Student: The target is a histidine kinase from Aliidiomarina: MNSRNNQAIDWDLINQYRTLLGHDGLNDSIAMLQRVMPDYVVELKAAVVARDERTTRSQAHKIKGSCRSLGLMRVGEVMAWLEKEQWQWQEVDETVAAWPAQFEQDSALLTQG

The starting minibinder is: MSALEQLQKLRARFLAFFAHLFEGIVGGSSSNEEDLRRLFRMFRRWNRAFDEEEERIRREERR

All structures and binding effects here are inferred by computation, not observed in experiments.

The first trial makes two binder mutations, Ser31Leu and Met42Gln. What happens?

Tutor: Ser31, in the loop, has no stable partner, while Met42, on helix 2, lies against target Ser29 and Met32. The pair outperforms the start in silico and becomes the reference, the design that later trials build on. Leu31 covers target Met32, Arg35 and Val36, and Gln42 hydrogen-bonds to target Ser29 and the Asp28 backbone. Either the nonpolar cover or the new bonds could be responsible.

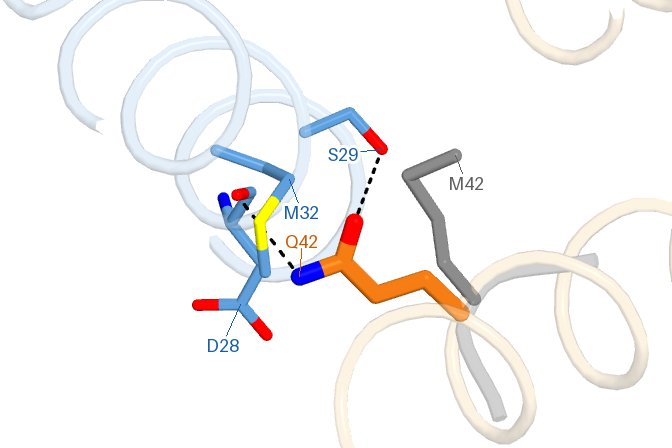
Met42Gln beside target Asp28, Ser29 and Met32, with the old side chain gray, the new one orange and target residues blue. Each close-up shows one of several predicted models, with close polar atoms joined by dashes; the text counts only contacts that most of the models share.

Student: What about Gln42Lys, replacing that hydrogen-bonding glutamine?

Tutor: It is predicted to be strongly deleterious. Lys42 forms a salt bridge with target Asp28, but the glutamine's bonds vanish, as does binder Arg45's bridge to the same aspartate. Lysine probably just displaces an existing partner.

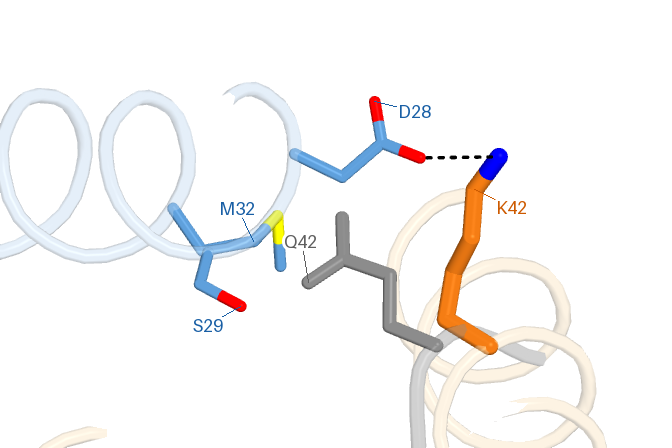
Gln42Lys near target Asp28, Ser29 and Met32.

Student: How do Arg13Thr and Gly24Gln fare on helix 1?

Tutor: Arg13 touches target Leu13 and bonds to the Arg68 backbone; Gly24 only grazes target Tyr40 and Lys62. Together the mutations are predicted to be beneficial, and both enter the reference. Thr13 rests against target Leu13 and Ser69, while Gln24 lies on target Tyr40 and hydrogen-bonds to Glu43 and Gln59. Glutamine may fill vacant space and steady the helix, though its share cannot be separated from threonine's.

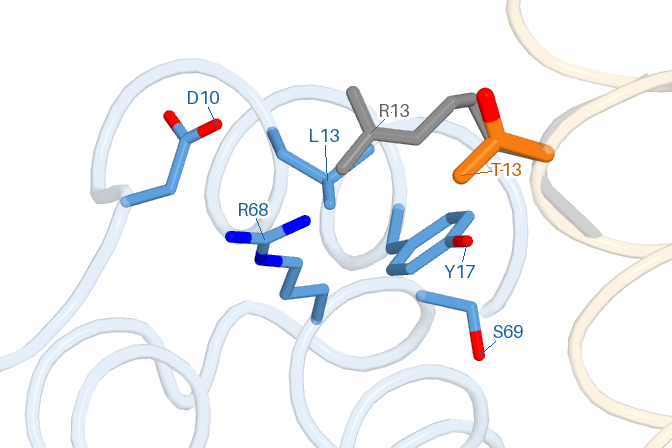
Arg13Thr among target Asp10, Leu13, Tyr17, Arg68 and Ser69.

Student: And Ala49Glu, on helix 2?

Tutor: Ala49 sits against target Leu20. The mutant underperforms badly in silico. Glu49 meets target Leu21 instead, and a carboxylate is probably costly to place among leucines.

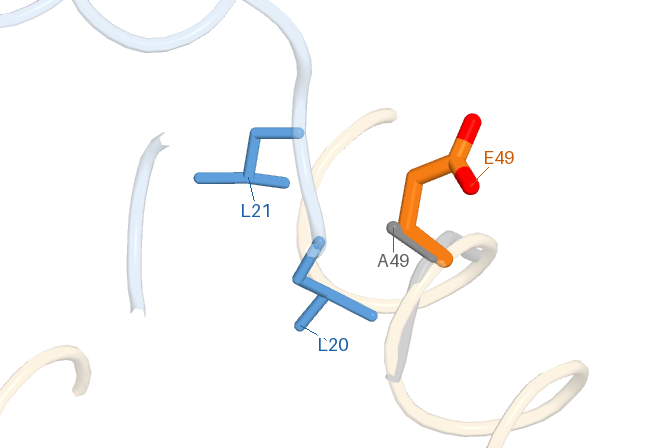
Ala49Glu beside target Leu20 and Leu21.

Student: What comes of Ala16Gly with Phe17Leu?

Tutor: Ala16 brushes target Ser69, and Phe17 nestles among target Ser29, Leu33 and Leu70. This pair is predicted to be very harmful. Leu17 reaches target Ser69 and Leu70 but misses Ser29 and Leu33. The smaller side chain may underfill the site, and glycine may also loosen the helix.

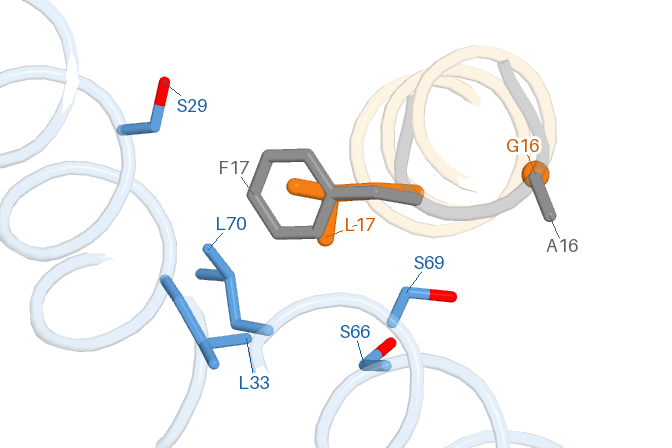
Phe17Leu and Ala16Gly with target Ser29, Leu33, Ser66, Ser69 and Leu70.

Student: Next, Gln24Val with Phe50Asn?

Tutor: Gln24 engages target Tyr40, Glu43 and Gln59, while Phe50 leans on target Leu20. In silico, the variant underperforms the reference by a wide margin. Val24 touches target Val36 and Tyr40 but cannot make side-chain hydrogen bonds, and Asn50 hardly reaches target Leu20. Either loss could matter.

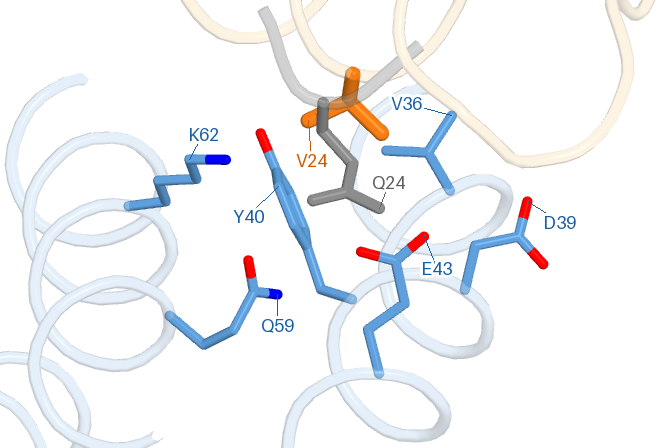
Gln24Val amid target Val36, Asp39, Tyr40, Glu43, Gln59 and Lys62.

Student: What does Leu10Val do?

Tutor: Leu10, on helix 1, lies across target Gln16 and Tyr17. The mutation is predicted to be deleterious. Val10 keeps both partners, so its contacts offer little explanation; valine's weaker preference for helices may contribute.

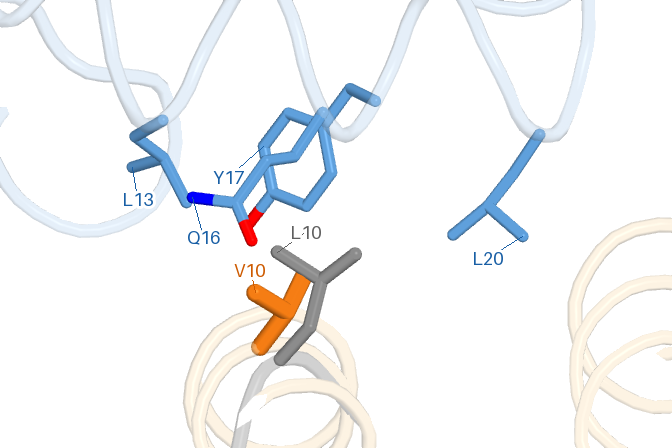
Leu10Val near target Leu13, Gln16, Tyr17 and Leu20.

Student: And Ala16Ser together with Ser30Glu?

Tutor: Ala16 skims target Ser69, while Ser30, in the loop, hydrogen-bonds to target Arg35 and Asp39 through both backbone and side chain. The combination underperforms in silico. Ser16 sits much as alanine does, but Glu30 holds on to nothing, and binder Leu31 leaves target Arg35 and Val36. Perhaps target Asp39 repels the new acid.

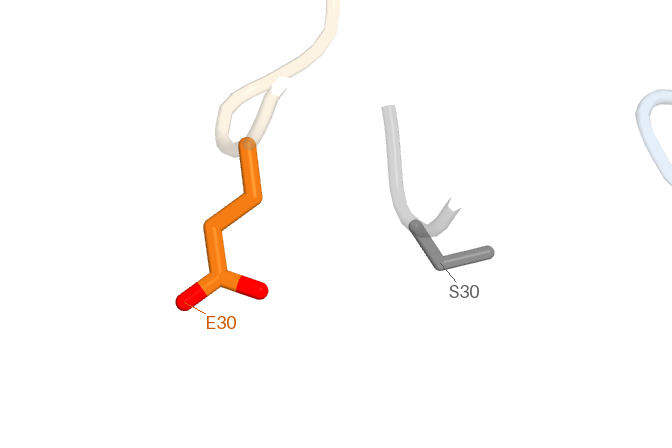
Ser30Glu, with the old binder overlaid on the new pose.

Student: What about Ser29Asp, next door in the binder's loop?

Tutor: That serine makes only glancing contact with target Asp39. Replacing it is predicted to be harmful. Asp29 finds no lasting partner, and binder Ser30 loses its bonds to target Arg35. Repulsion from target Asp39 is again plausible.

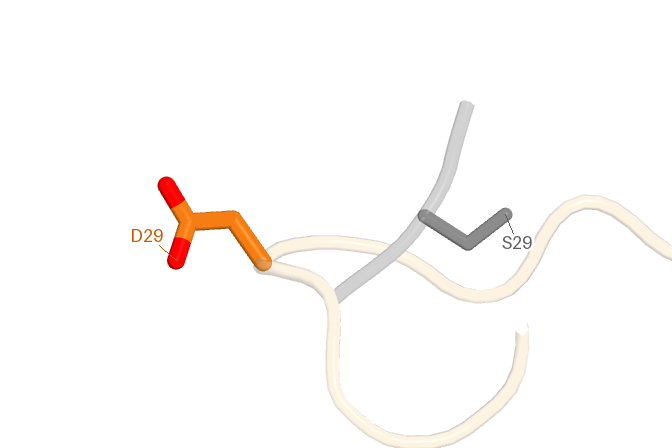
Binder mutation Ser29Asp, with the old binder superimposed on the new pose.

Student: How does His20Tyr with Gln24Glu turn out?

Tutor: His20, on helix 1, rests on target Gly65 and Ser66, its backbone bonded to target Tyr40. Gln24 bonds to target Glu43 and Gln59. The pair is predicted to be highly deleterious. Tyr20 keeps the histidine's contacts and adds target Lys62. Glu24 gains a salt bridge to that lysine but sits near target Asp39 and Glu43, whose negative charges likely outweigh it.

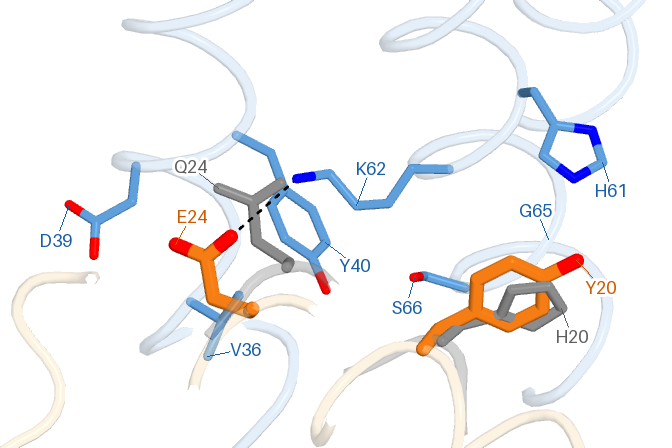
Gln24Glu and His20Tyr with target Val36, Asp39, Tyr40, His61, Lys62, Gly65 and Ser66.

Student: Suppose His20Tyr comes with Trp46Phe instead?

Tutor: His20 starts as before, and Trp46, on helix 2, contacts target Tyr17, Leu21 and Leu26 and hydrogen-bonds to target Ser29. This version is predicted to be neutral, so the reference stands. Tyr20 again adds target Lys62, while Phe46 retains only target Tyr17 and Leu21. A smaller aromatic seems tolerable, at least alongside Tyr20, and suspicion for the previous trial falls on Glu24.

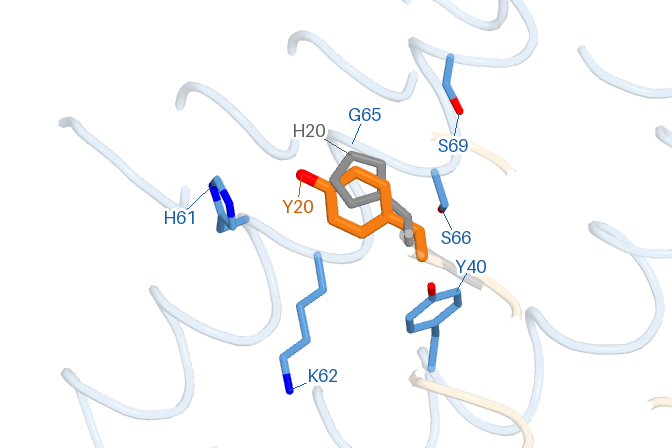
His20Tyr beside target Tyr40, His61, Lys62, Gly65, Ser66 and Ser69.

Student: What of Leu10Tyr plus Asn32Trp?

Tutor: Leu10 contacts target Gln16 and Tyr17, and Asn32, in the loop, just reaches target Arg35. The design underperforms severely in silico. Tyr10 trades target Tyr17 for Leu13, and Trp32 lies against target Arg35. Either bulky ring could be a poor fit.

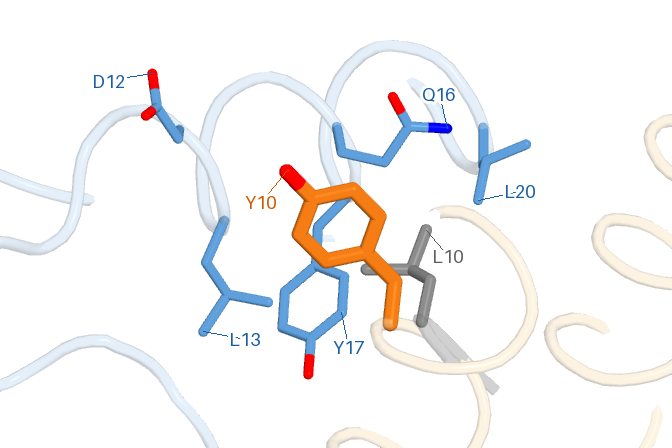
Leu10Tyr among target Asp12, Leu13, Gln16, Tyr17 and Leu20.

Student: And Glu23Asp, on helix 1?

Tutor: Glu23 has only a faint contact with target Lys62. The mutation is predicted to be harmless, but brings no gain and is not kept. Asp23 makes a salt bridge with the lysine, which may be worth little where water competes for both charges.

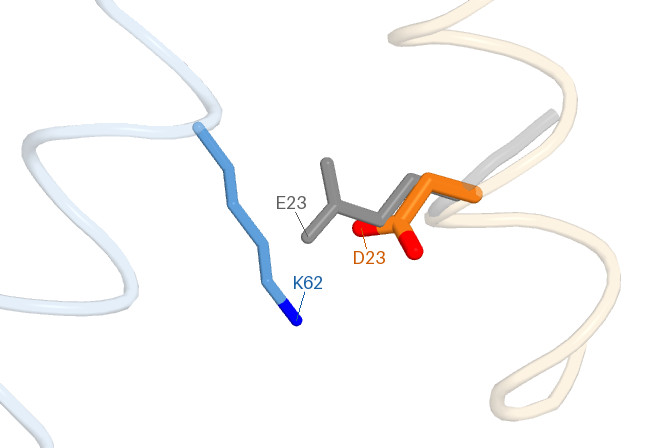
Glu23Asp beside target Lys62.

Student: What happens with Gln24Glu and Gln42Ile?

Tutor: Both glutamines make hydrogen bonds, Gln24 to target Glu43 and Gln59, and Gln42 to target Asp28 and Ser29. Exchanging them is predicted to be very harmful. Glu24 again faces target Asp39 and Glu43, while Ile42 touches target Asp28, Ser29 and Met32 without bonding. Repulsion and lost hydrogen bonds may both contribute.

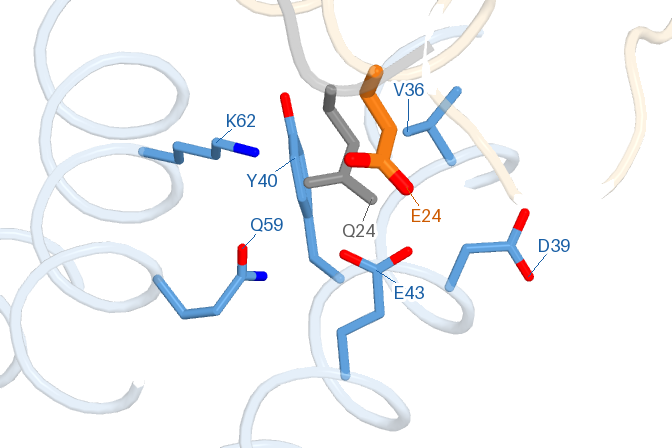
Gln24Glu amid target Val36, Asp39, Tyr40, Glu43, Gln59 and Lys62.

Student: How about the binder mutations Leu21Met and Leu31Met?

Tutor: Both leucines touch target Val36, and Leu31 also meets target Arg35. The result is predicted to be neutral, leaving the reference unchanged. Met21 spreads over target Met32, Leu33, Val36 and Tyr40, whereas Met31 disengages. A gain and a loss may cancel, or neither may matter much.

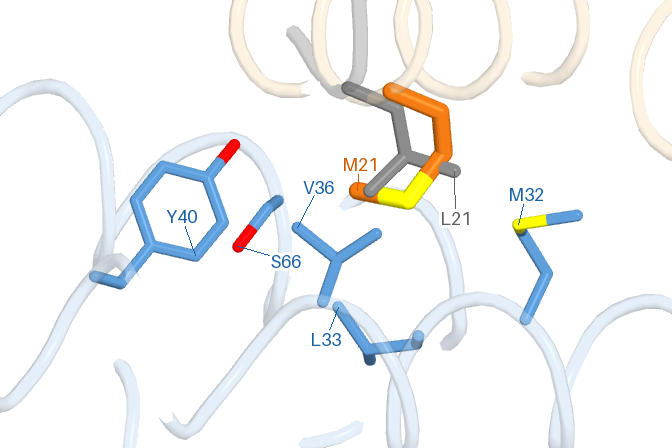
Binder mutation Leu21Met with target Met32, Leu33, Val36, Tyr40 and Ser66.

Student: What does Ala49Val do to the alanine's contact with target Leu20?

Tutor: The mutant underperforms in silico, although Val49 keeps that contact and adds target Leu21. Since glutamate also does poorly here, the position probably suits a small, helix-friendly residue.

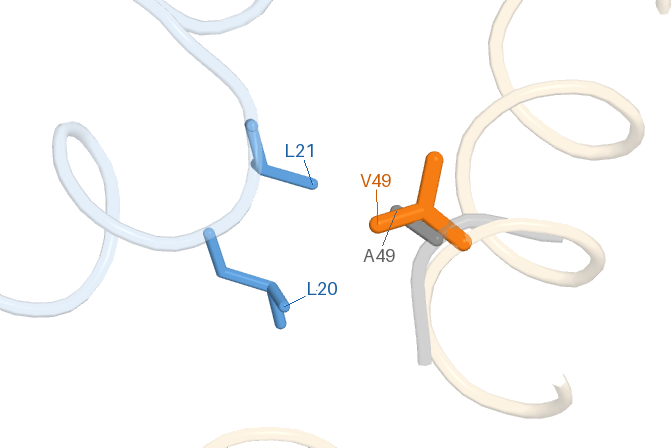
Ala49Val next to target Leu20 and Leu21.

Student: And Phe14Ala, on helix 1?

Tutor: Phe14 hydrogen-bonds through its backbone to target Tyr17, with no consistent contact from its ring. The mutant outperforms the reference in silico and replaces it. Ala14 keeps the bond and also settles against that tyrosine, while binder Phe17 gains target Ser69 and binder Ile25 gains target Val36. Removing the ring may let the helix seat better. Binder Gln24 loses its bond to target Gln59, as in many poorer variants, so that bond appears dispensable.

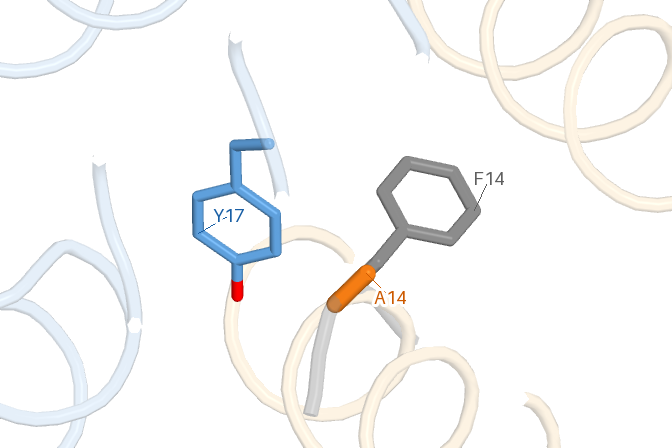
Phe14Ala beside target Tyr17.

Student: What does His20Tyr do alone in this reference?

Tutor: His20 still contacts target Tyr40, Gly65 and Ser66. The mutation is predicted to be neutral and is not carried forward. Tyr20 adds a hydrogen bond to target His61 and touches target Lys62, which also pairs with binder Glu23. The contacts do not explain why these additions yield nothing.

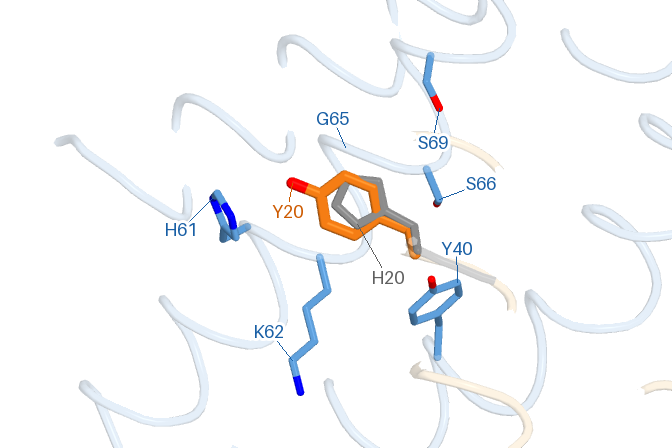
His20Tyr near target Tyr40, His61, Lys62, Gly65, Ser66 and Ser69.

Student: And His20Tyr with Glu55Ala?

Tutor: His20 has those same partners, and Glu55, on helix 2, has no regular contact with the target. The pair performs about level with the reference in silico and is not adopted. Tyr20 repeats its added contacts, and Ala55 stays unengaged, which probably explains why it matters little.

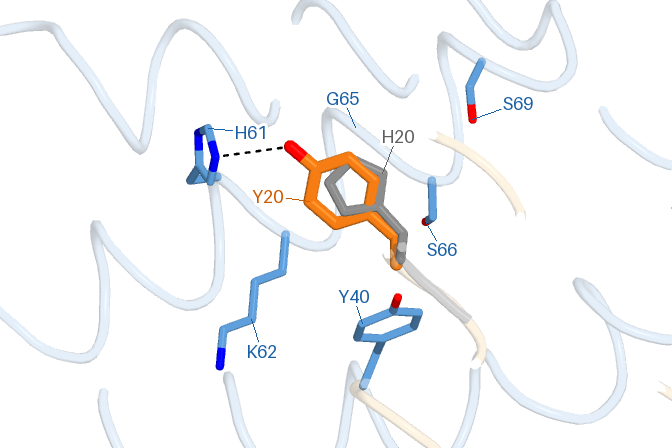
His20Tyr with target Tyr40, His61, Lys62, Gly65, Ser66 and Ser69.

Student: Which design comes out best overall?

Tutor: The one carrying Arg13Thr, Phe14Ala, Gly24Gln, Ser31Leu and Met42Gln. It far outperforms the start in silico, and its interface is modelled with confidence, although Leu31 is no longer among the steady contacts. Its sequence is: MSALEQLQKLRATALAFFAHLFEQIVGGSSLNEEDLRRLFRQFRRWNRAFDEEEERIRREERR

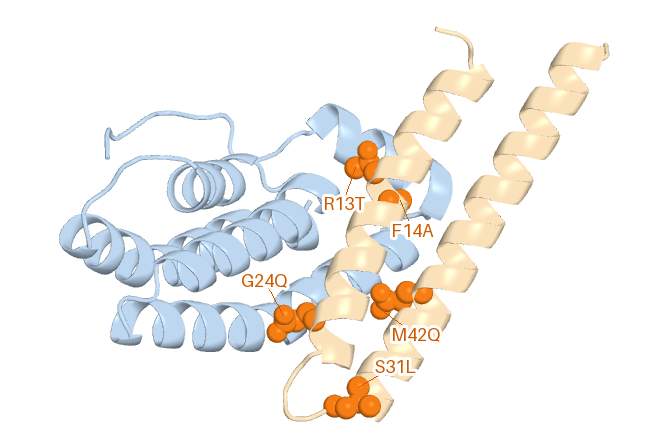
The final complex, with the target pale blue, the binder pale orange and side chains that differ from the start as orange spheres.

Student: So what does this target want from a binder?

Tutor: The predictions favor a largely nonpolar face spanning both helices. On helix 1, that means Leu10 against target Gln16 and Tyr17, Phe17 against target Leu33 and Leu70, and Leu21 and Ile25 along target Met32, Leu33 and Val36. Helix 2 supplies an aromatic at 46 for target Tyr17 and Leu21, with Ala49 and Phe50 over target Leu20. Small side chains are preferred at binder positions 14 and 49, and either histidine or tyrosine serves at 20.

They also favor neutral hydrogen-bonding groups near the target's acids: Gln24 for target Glu43, and Gln42 for target Asp28 and Ser29, leaving the salt bridge to binder Arg45. They argue against acids at binder positions 24, 29, 30 and 49, lysine at 42 and valine at 10 or 49, though the evidence at 17, 24, 30, 46 and 50 comes only from paired mutations. An extra contact alone is no assurance of stronger predicted binding.